Student: The target is the YpoC-like domain-containing protein from Heyndrickxia ginsengihumi.

Target sequence: MEVMIPQSLQHPLFFSSSTIAVNFESKSLSARGYFPYEIQYEHHLSKETPWVKEHEEAYLSQYITYWQQLYHVLYQRFQKREKNVQHELIEGIAIFLSLLFWSNHKRVVLQDLSTEIAALETVPVNIEERLHYILQRPTSFSSFMQLTELIQEQQKHRARKLTIEKIKDQ

Starting nanobody, numbered sequentially: QVQLVESGGGLVQPGGRLRLSCAASGFTSEVDFNQWYRQSPGTERELVAAITSSGSSTDYGDSVKGRFTISRDNAKTTVYLEMNSLKPEDTATYYCSALQEMNVYWGRGTQVTVSS

Backbone model:
Amino acid sequence: MEVMIPQSLQHPLFFSSSTIAVNFESKSLSARGYFPYEIQYEHHLSKETPWVKEHEEAYLSQYITYWQQLYHVLYQRFQKREKNVQHELIEGIAIFLSLLFWSNHKRVVLQDLSTEIAALETVPVNIEERLHYILQRPTSFSSFMQLTELIQEQQKHRARKLTIEKIKDQ
Amino acid sequence: QVQLVESGGGLVQPGGRLRLSCAASGFTSEVDFNQWYRQSPGTERELVAAITSSGSSTDYGDSVKGRFTISRDNAKTTVYLEMNSLKPEDTATYYCSALQEMNVYWGRGTQVTVSS
Repeated sequence: MEVMIPQSLQHPLFFSSSTIAVNFESKSLSARGYFPYEIQYEHHLSKETPWVKEHEEAYLSQYITYWQQLYHVLYQRFQKREKNVQHELIEGIAIFLSLLFWSNHKRVVLQDLSTEIAALETVPVNIEERLHYILQRPTSFSSFMQLTELIQEQQKHRARKLTIEKIKDQ
Repeated sequence: QVQLVESGGGLVQPGGRLRLSCAASGFTSEVDFNQWYRQSPGTERELVAAITSSGSSTDYGDSVKGRFTISRDNAKTTVYLEMNSLKPEDTATYYCSALQEMNVYWGRGTQVTVSS
């Protein structure tokens, strides 16, 4: 299926063209267009809204499970000095960006990413510099390590928010 | 009980050399990756070097490439940082970290001071 990538999601790391062939039924996040929920919502192809607070937990849980699979693949490839890591790292970056924005109850926006991140309430420490490092080096072992740390930190923020909300709803 | 203990820090003159060690204990299985970070007062932590458990892949921060070398000795479960051509801007607390099954563990740090 051919879709136009929304201007808000245009980013050279993920897309080399403004129109891509996607398979929304694929297990691969890249084959689904990296941000499949935002793409489908913009094109009126789905009503799913993972960035809505009441919906986000189920979608984020699936993404974290997929990240665990990518982590193990990346670990094995770095252990064997294999250089074919970029695909899985870019998918991991897409997962982190979805985790980052959805846990702040917002759709992913990559246009003017620094500005969008500065407006988010709950982010990892020094997120702009750490994310910039990763985006410039999407094949480096240190980018894999820092990506893993960012995902873990944002997961801790999410867990803390859920605990606070449960206390308030008592 | 997991522990990472750094050693080998100290005072050294510019152009000098140091070797840092990180001894790991209490891990129930092999760690996936090891790293060195550093932090100066008033700054954020900076990645210095990273290595896979096998030693097959390494990476370095831009400010230390060509001067520092990370290595490990699997027989001793120790990770090393060889620091050459030290500069005053290398003055920091150096932290060892280990990554196992997506969990990150940190040591308490060792101080390196590069001064005349």

The structures and outcomes here are all predictions, with no affinity measurements behind them.

The first step makes D32Q and S54D in the binder. What do those residues touch, and what happens?

Tutor: D32, in CDR1, hydrogen-bonds to the target's Y71 and rests on Y75; S54, in CDR2, hydrogen-bonds to its Q79. The pair is expected to hurt. No reliable binding pose emerges, so neither change can be singled out.

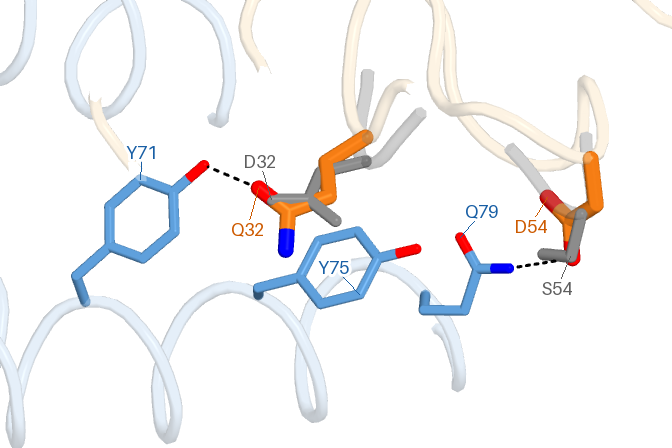
D32Q and S54D near target Y71, Y75 and Q79, with old side chains gray, new ones orange and target residues blue. Each close-up shows one of several predicted models, with close polar atoms joined by dashes; the text follows the consensus of the predictions, so the two can differ.

Student: What about T52S with M102A?

Tutor: T52, in CDR2, lies against target F78, Q79 and F141 and hydrogen-bonds to Q79. M102, in CDR3, touches target Q68 and Y71. This design comes out far ahead in the prediction and becomes the parent. S52 keeps the hydrogen bond, A102 still touches Y71, and binder D32 and F33 now press against Y71 too. Smaller side chains may let the loops settle closer, though the credit is shared.

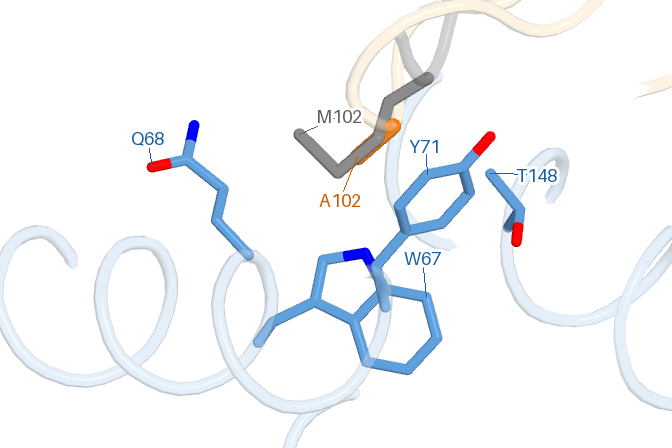
M102A beside target W67, Q68, Y71 and T148.

Student: And A50I with V104H?

Tutor: A50, in CDR2, touches target F141. V104, in CDR3, meets target T148, E149 and Q152, with a backbone hydrogen bond to Q152. These changes are predicted to be highly deleterious. The pose becomes uncertain; both add bulk, so either might crowd the interface.

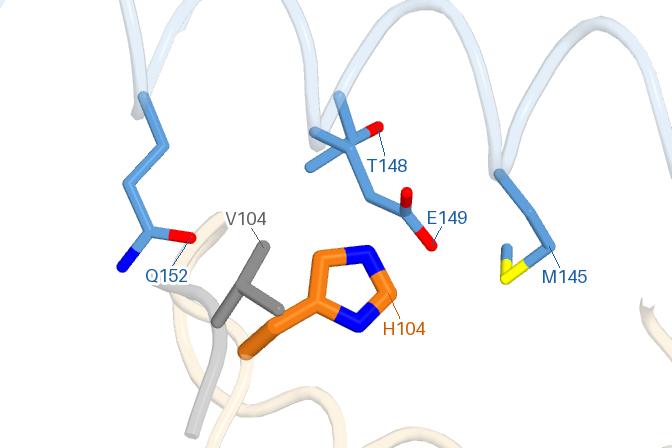
V104H beside target M145, T148, E149 and Q152.

Student: How do F33L and S56T fare?

Tutor: F33, in CDR1, sits among target Y71, Y75, F141, F144 and M145. S56, in CDR2, hydrogen-bonds to the backbone of target F78 and Q79, and through its own backbone to R81. The pair is expected to reduce affinity sharply. No dependable pose remains. Leucine may fill that aromatic patch poorly, but this step cannot separate the changes.

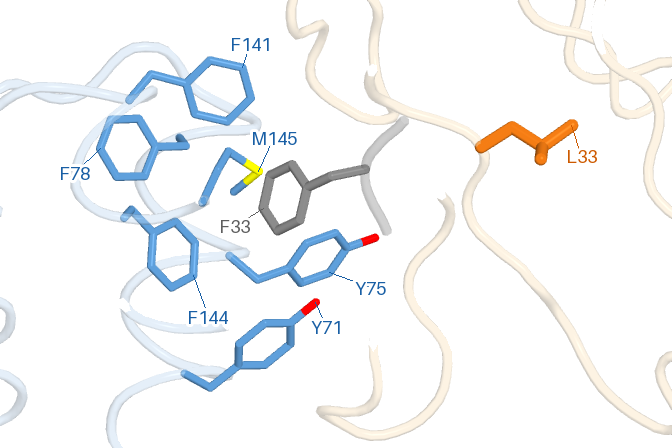
F33L laid onto the parent's pose, among target Y71, Y75, F78, F141, F144 and M145.

Student: What happens with E101N and N103R?

Tutor: Both are in CDR3, where E101 only grazes target Y71 and N103 grazes Q152. Together they are predicted to be beneficial, giving a new parent. Their own contacts stay marginal, but salt bridges appear from binder R45 to target E153 and from binder D62 to target R137. A more positive loop may suit the acidic surface around E149 and E153.

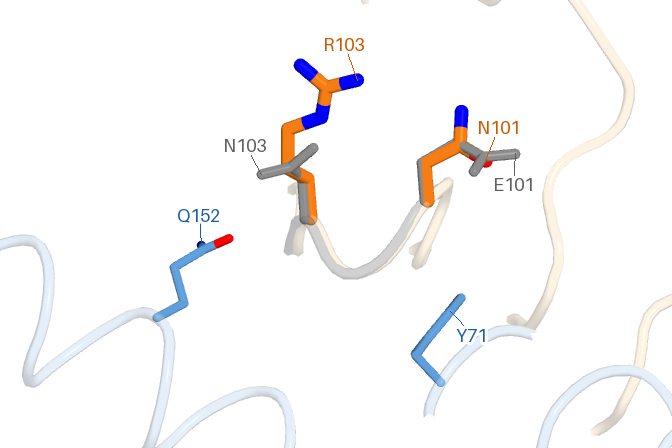
E101N and N103R near target Y71 and Q152.

Student: And Q35F with Q100Y?

Tutor: Q35, in CDR1, touches target M145 and hydrogen-bonds to E149, while Q100, in CDR3, just brushes Y71. The variant falls far behind in the prediction. Its pose is unresolved. Phenylalanine cannot make glutamine's hydrogen bond, and either ring might be too large.

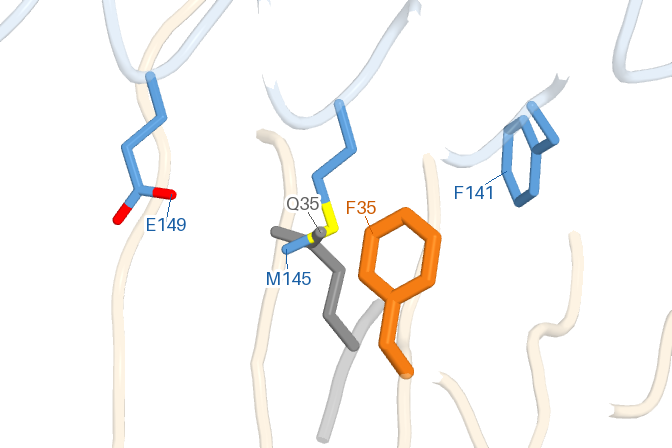
Q35F beside target F141, M145 and E149.

Student: What do D32P and A102Y do?

Tutor: Binder D32 hydrogen-bonds to target Y71 and lies against Y71 and Y75; A102 also touches Y71. The combination is predicted to be very harmful. Y102 reaches target Q68, Y71 and H72, but P32 loses the hydrogen bond and binder F33 leaves Y71. The new contacts apparently fail to repay what CDR1 gives up.

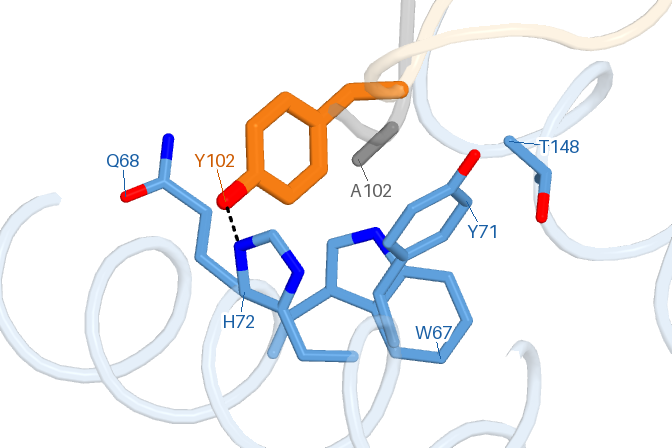
A102Y among target W67, Q68, Y71, H72 and T148.

Student: What about L99W alone?

Tutor: L99, in CDR3, rests on target M145 and T148. Tryptophan is expected to hurt badly. No trustworthy pose is found, perhaps because its broad, rigid ring cannot fit there.

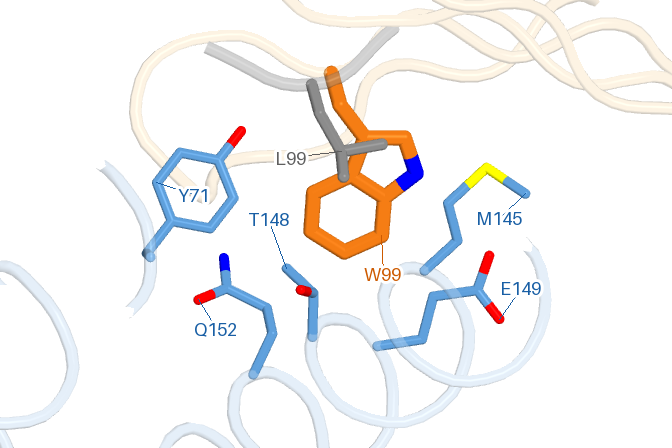
L99W near target Y71, M145, T148, E149 and Q152.

Student: And A102L?

Tutor: The parent's alanine touches only target Y71. Leucine is expected to reduce affinity greatly. It adds contact with target Q68 and a backbone hydrogen bond to Q152, but binder D32 loses its packing against Y71, and R45 its salt bridge to E153. Bulk here probably shifts the binder, which would fit the earlier methionine and tyrosine results.

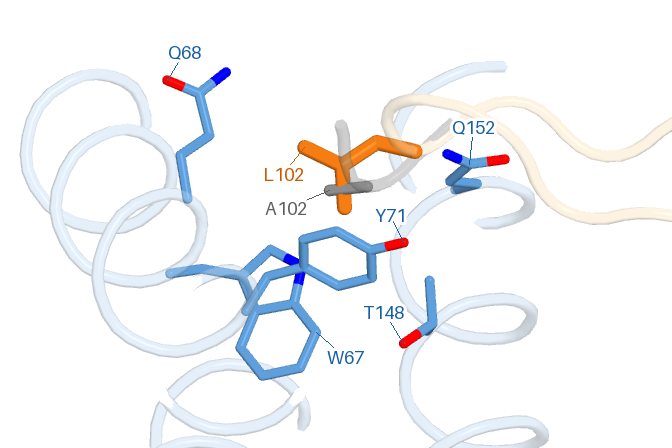
A102L among target W67, Q68, Y71, T148 and Q152.

Student: How does L99M do?

Tutor: It replaces the same leucine lying on target M145 and T148. The change is expected to enhance affinity substantially and is carried forward. M99 touches the same residues, so the contacts alone don't explain it. A flexible, unbranched chain may fit this surface better than leucine or tryptophan.

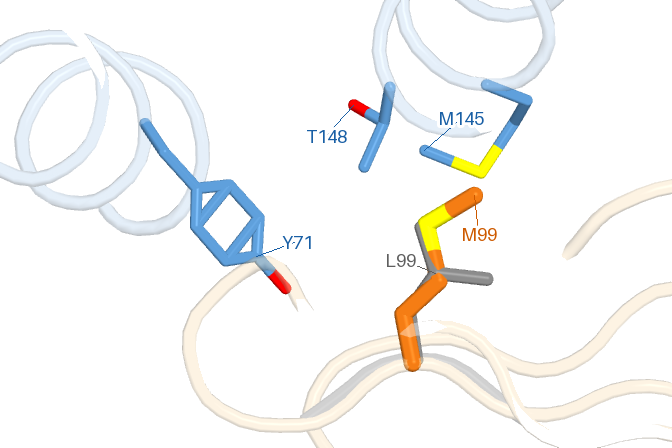
L99M beside target Y71, M145 and T148.

Student: What about S57Y?

Tutor: S57, in CDR2, hydrogen-bonds to the backbone of target F78 and touches F78 and F141. Tyrosine is predicted to be neutral, so the parent stays. Y57 trades the hydrogen bond for contact with Q79, while binder F33 loses Y71 and M145. Gains and losses seem to cancel.

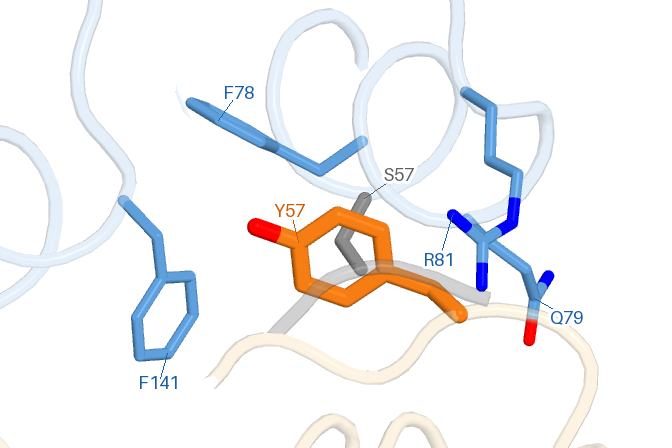
S57Y beside target F78, Q79, R81 and F141.

Student: And S52D with S56D?

Tutor: Binder S52 now only skims target F78, Q79 and F141, while S56 hydrogen-bonds to F78, Q79 and R81. The prediction puts this pair far behind. D52 touches Q79, but D56 keeps only the bond to R81. Aspartate normally cannot donate a hydrogen bond to backbone carbonyls as serine can, which may explain part of the loss.

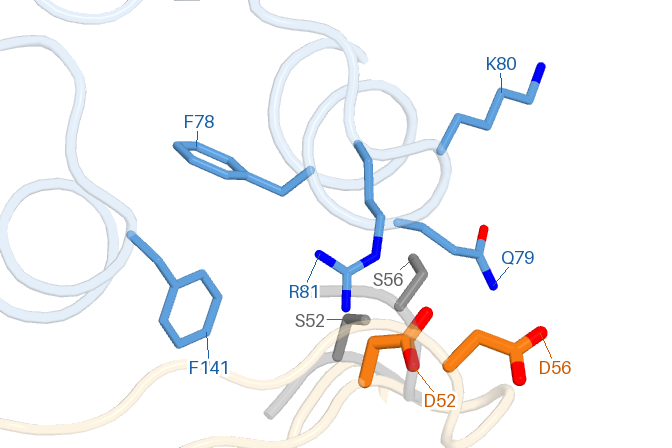
S52D and S56D near target F78, Q79, K80, R81 and F141.

Student: What happens with S54G and S56T?

Tutor: Binder S54 hydrogen-bonds to both the side chain and backbone of target Q79, and S56 holds the same F78, Q79 and R81. This step is predicted to be harmful. T56 keeps its bonds to Q79 and R81, but G54 makes little contact, and neighboring S53 loses its backbone bond to Q79. The grip on Q79 appears to loosen.

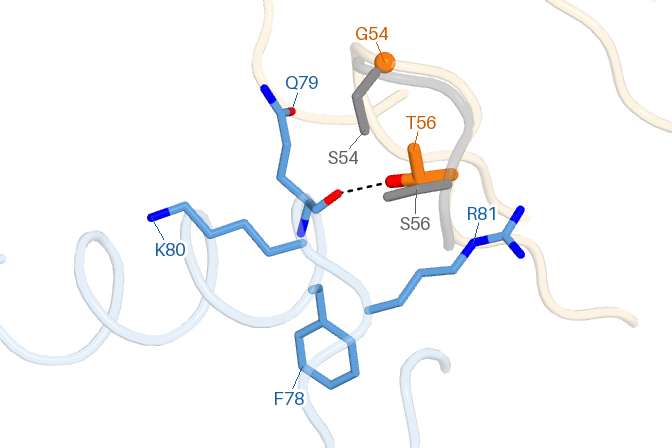
S54G and S56T near target F78, Q79, K80 and R81.

Student: And S56T by itself?

Tutor: Again it replaces the serine bonded to target F78, Q79 and R81. Alone, it is predicted to be harmless, with no gain, and the parent stands. Threonine loses the R81 bond but keeps a hydroxyl and the bonds to the F78 and Q79 backbone. That points to S54G as the previous step's problem and, less directly, to F33L in the earlier pair.

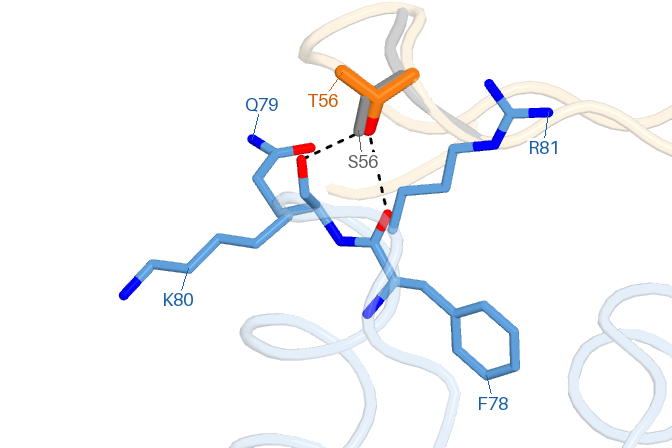
S56T beside target F78, Q79, K80 and R81.

Student: What does S54R do?

Tutor: It removes the serine that hydrogen-bonds to target Q79. Arginine comes out behind in the prediction. R54 still touches Q79 but makes no hydrogen bond to it. Together with the aspartate and glycine variants, this suggests a small hydroxyl suits the position.

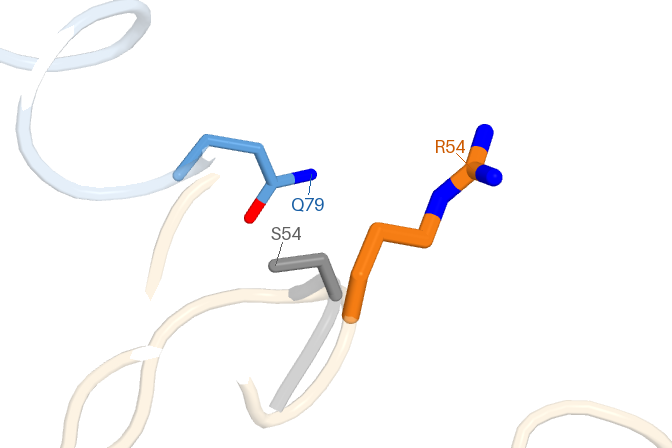
S54R beside target Q79.

Student: How about D32L with S56E?

Tutor: Binder D32 holds target Y71 and Y75, and S56 bonds to F78, Q79 and R81. These changes are expected to hurt considerably. L32 merely brushes Y75, and E56 keeps R81 but loses the F78 and Q79 bonds. Both give up hydrogen bonds, so either could be responsible.

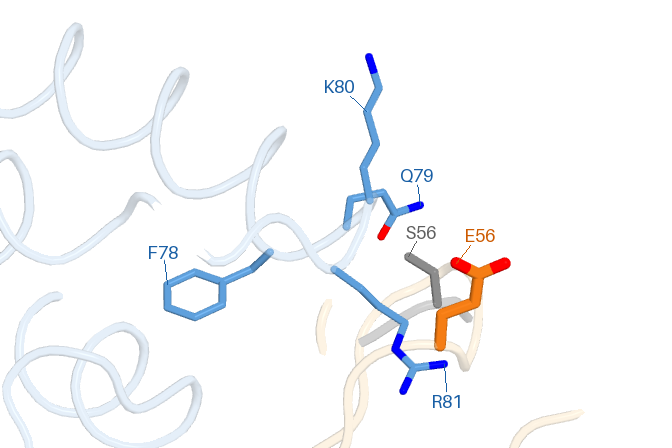
S56E beside target F78, Q79, K80 and R81.

Student: Which design is best overall?

Tutor: The one carrying T52S, L99M, E101N, M102A and N103R, which comes out far ahead of the start, with a confidently predicted interface.

Its sequence: QVQLVESGGGLVQPGGRLRLSCAASGFTSEVDFNQWYRQSPGTERELVAAISSSGSSTDYGDSVKGRFTISRDNAKTTVYLEMNSLKPEDTATYYCSAMQNARVYWGRGTQVTVSS

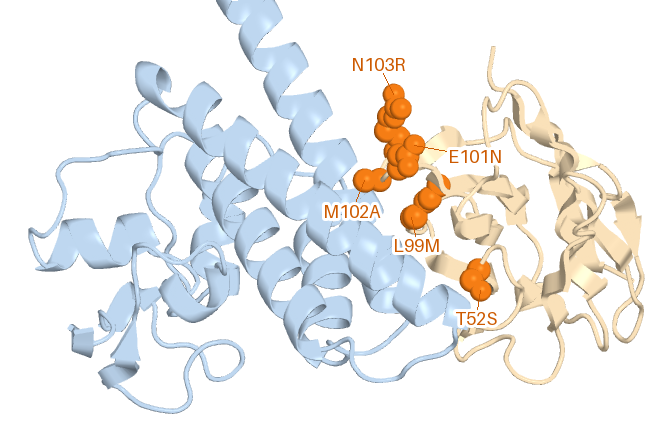
The final complex, with the target pale blue, the binder pale orange and side chains that differ from the start as orange spheres.

Student: So what does this target want from a binder?

Tutor: The predictions favor a hydrophobic core: binder F33 amid target Y71, Y75, F141, F144 and M145, a flexible methionine at 99 on M145 and T148, and a small alanine at 102 against Y71. D32 adds a hydrogen bond to Y71, although it is only ever replaced alongside another change.

In CDR2, they favor small hydroxyl side chains along target F78 and Q79, with serine at 54 and serine or threonine at 56; position 57 also accepts tyrosine. Binder D59 hydrogen-bonds to target S142, framework R45 pairs with E149 and E153, and a more positive CDR3 seems helpful.

Avoid tryptophan at 99, bulk at 102 and the loss of serine at 54. On the weaker evidence of paired changes, also avoid acids at 52 and 56, leucine at 33, and larger residues at 35, 50, 100 and 104.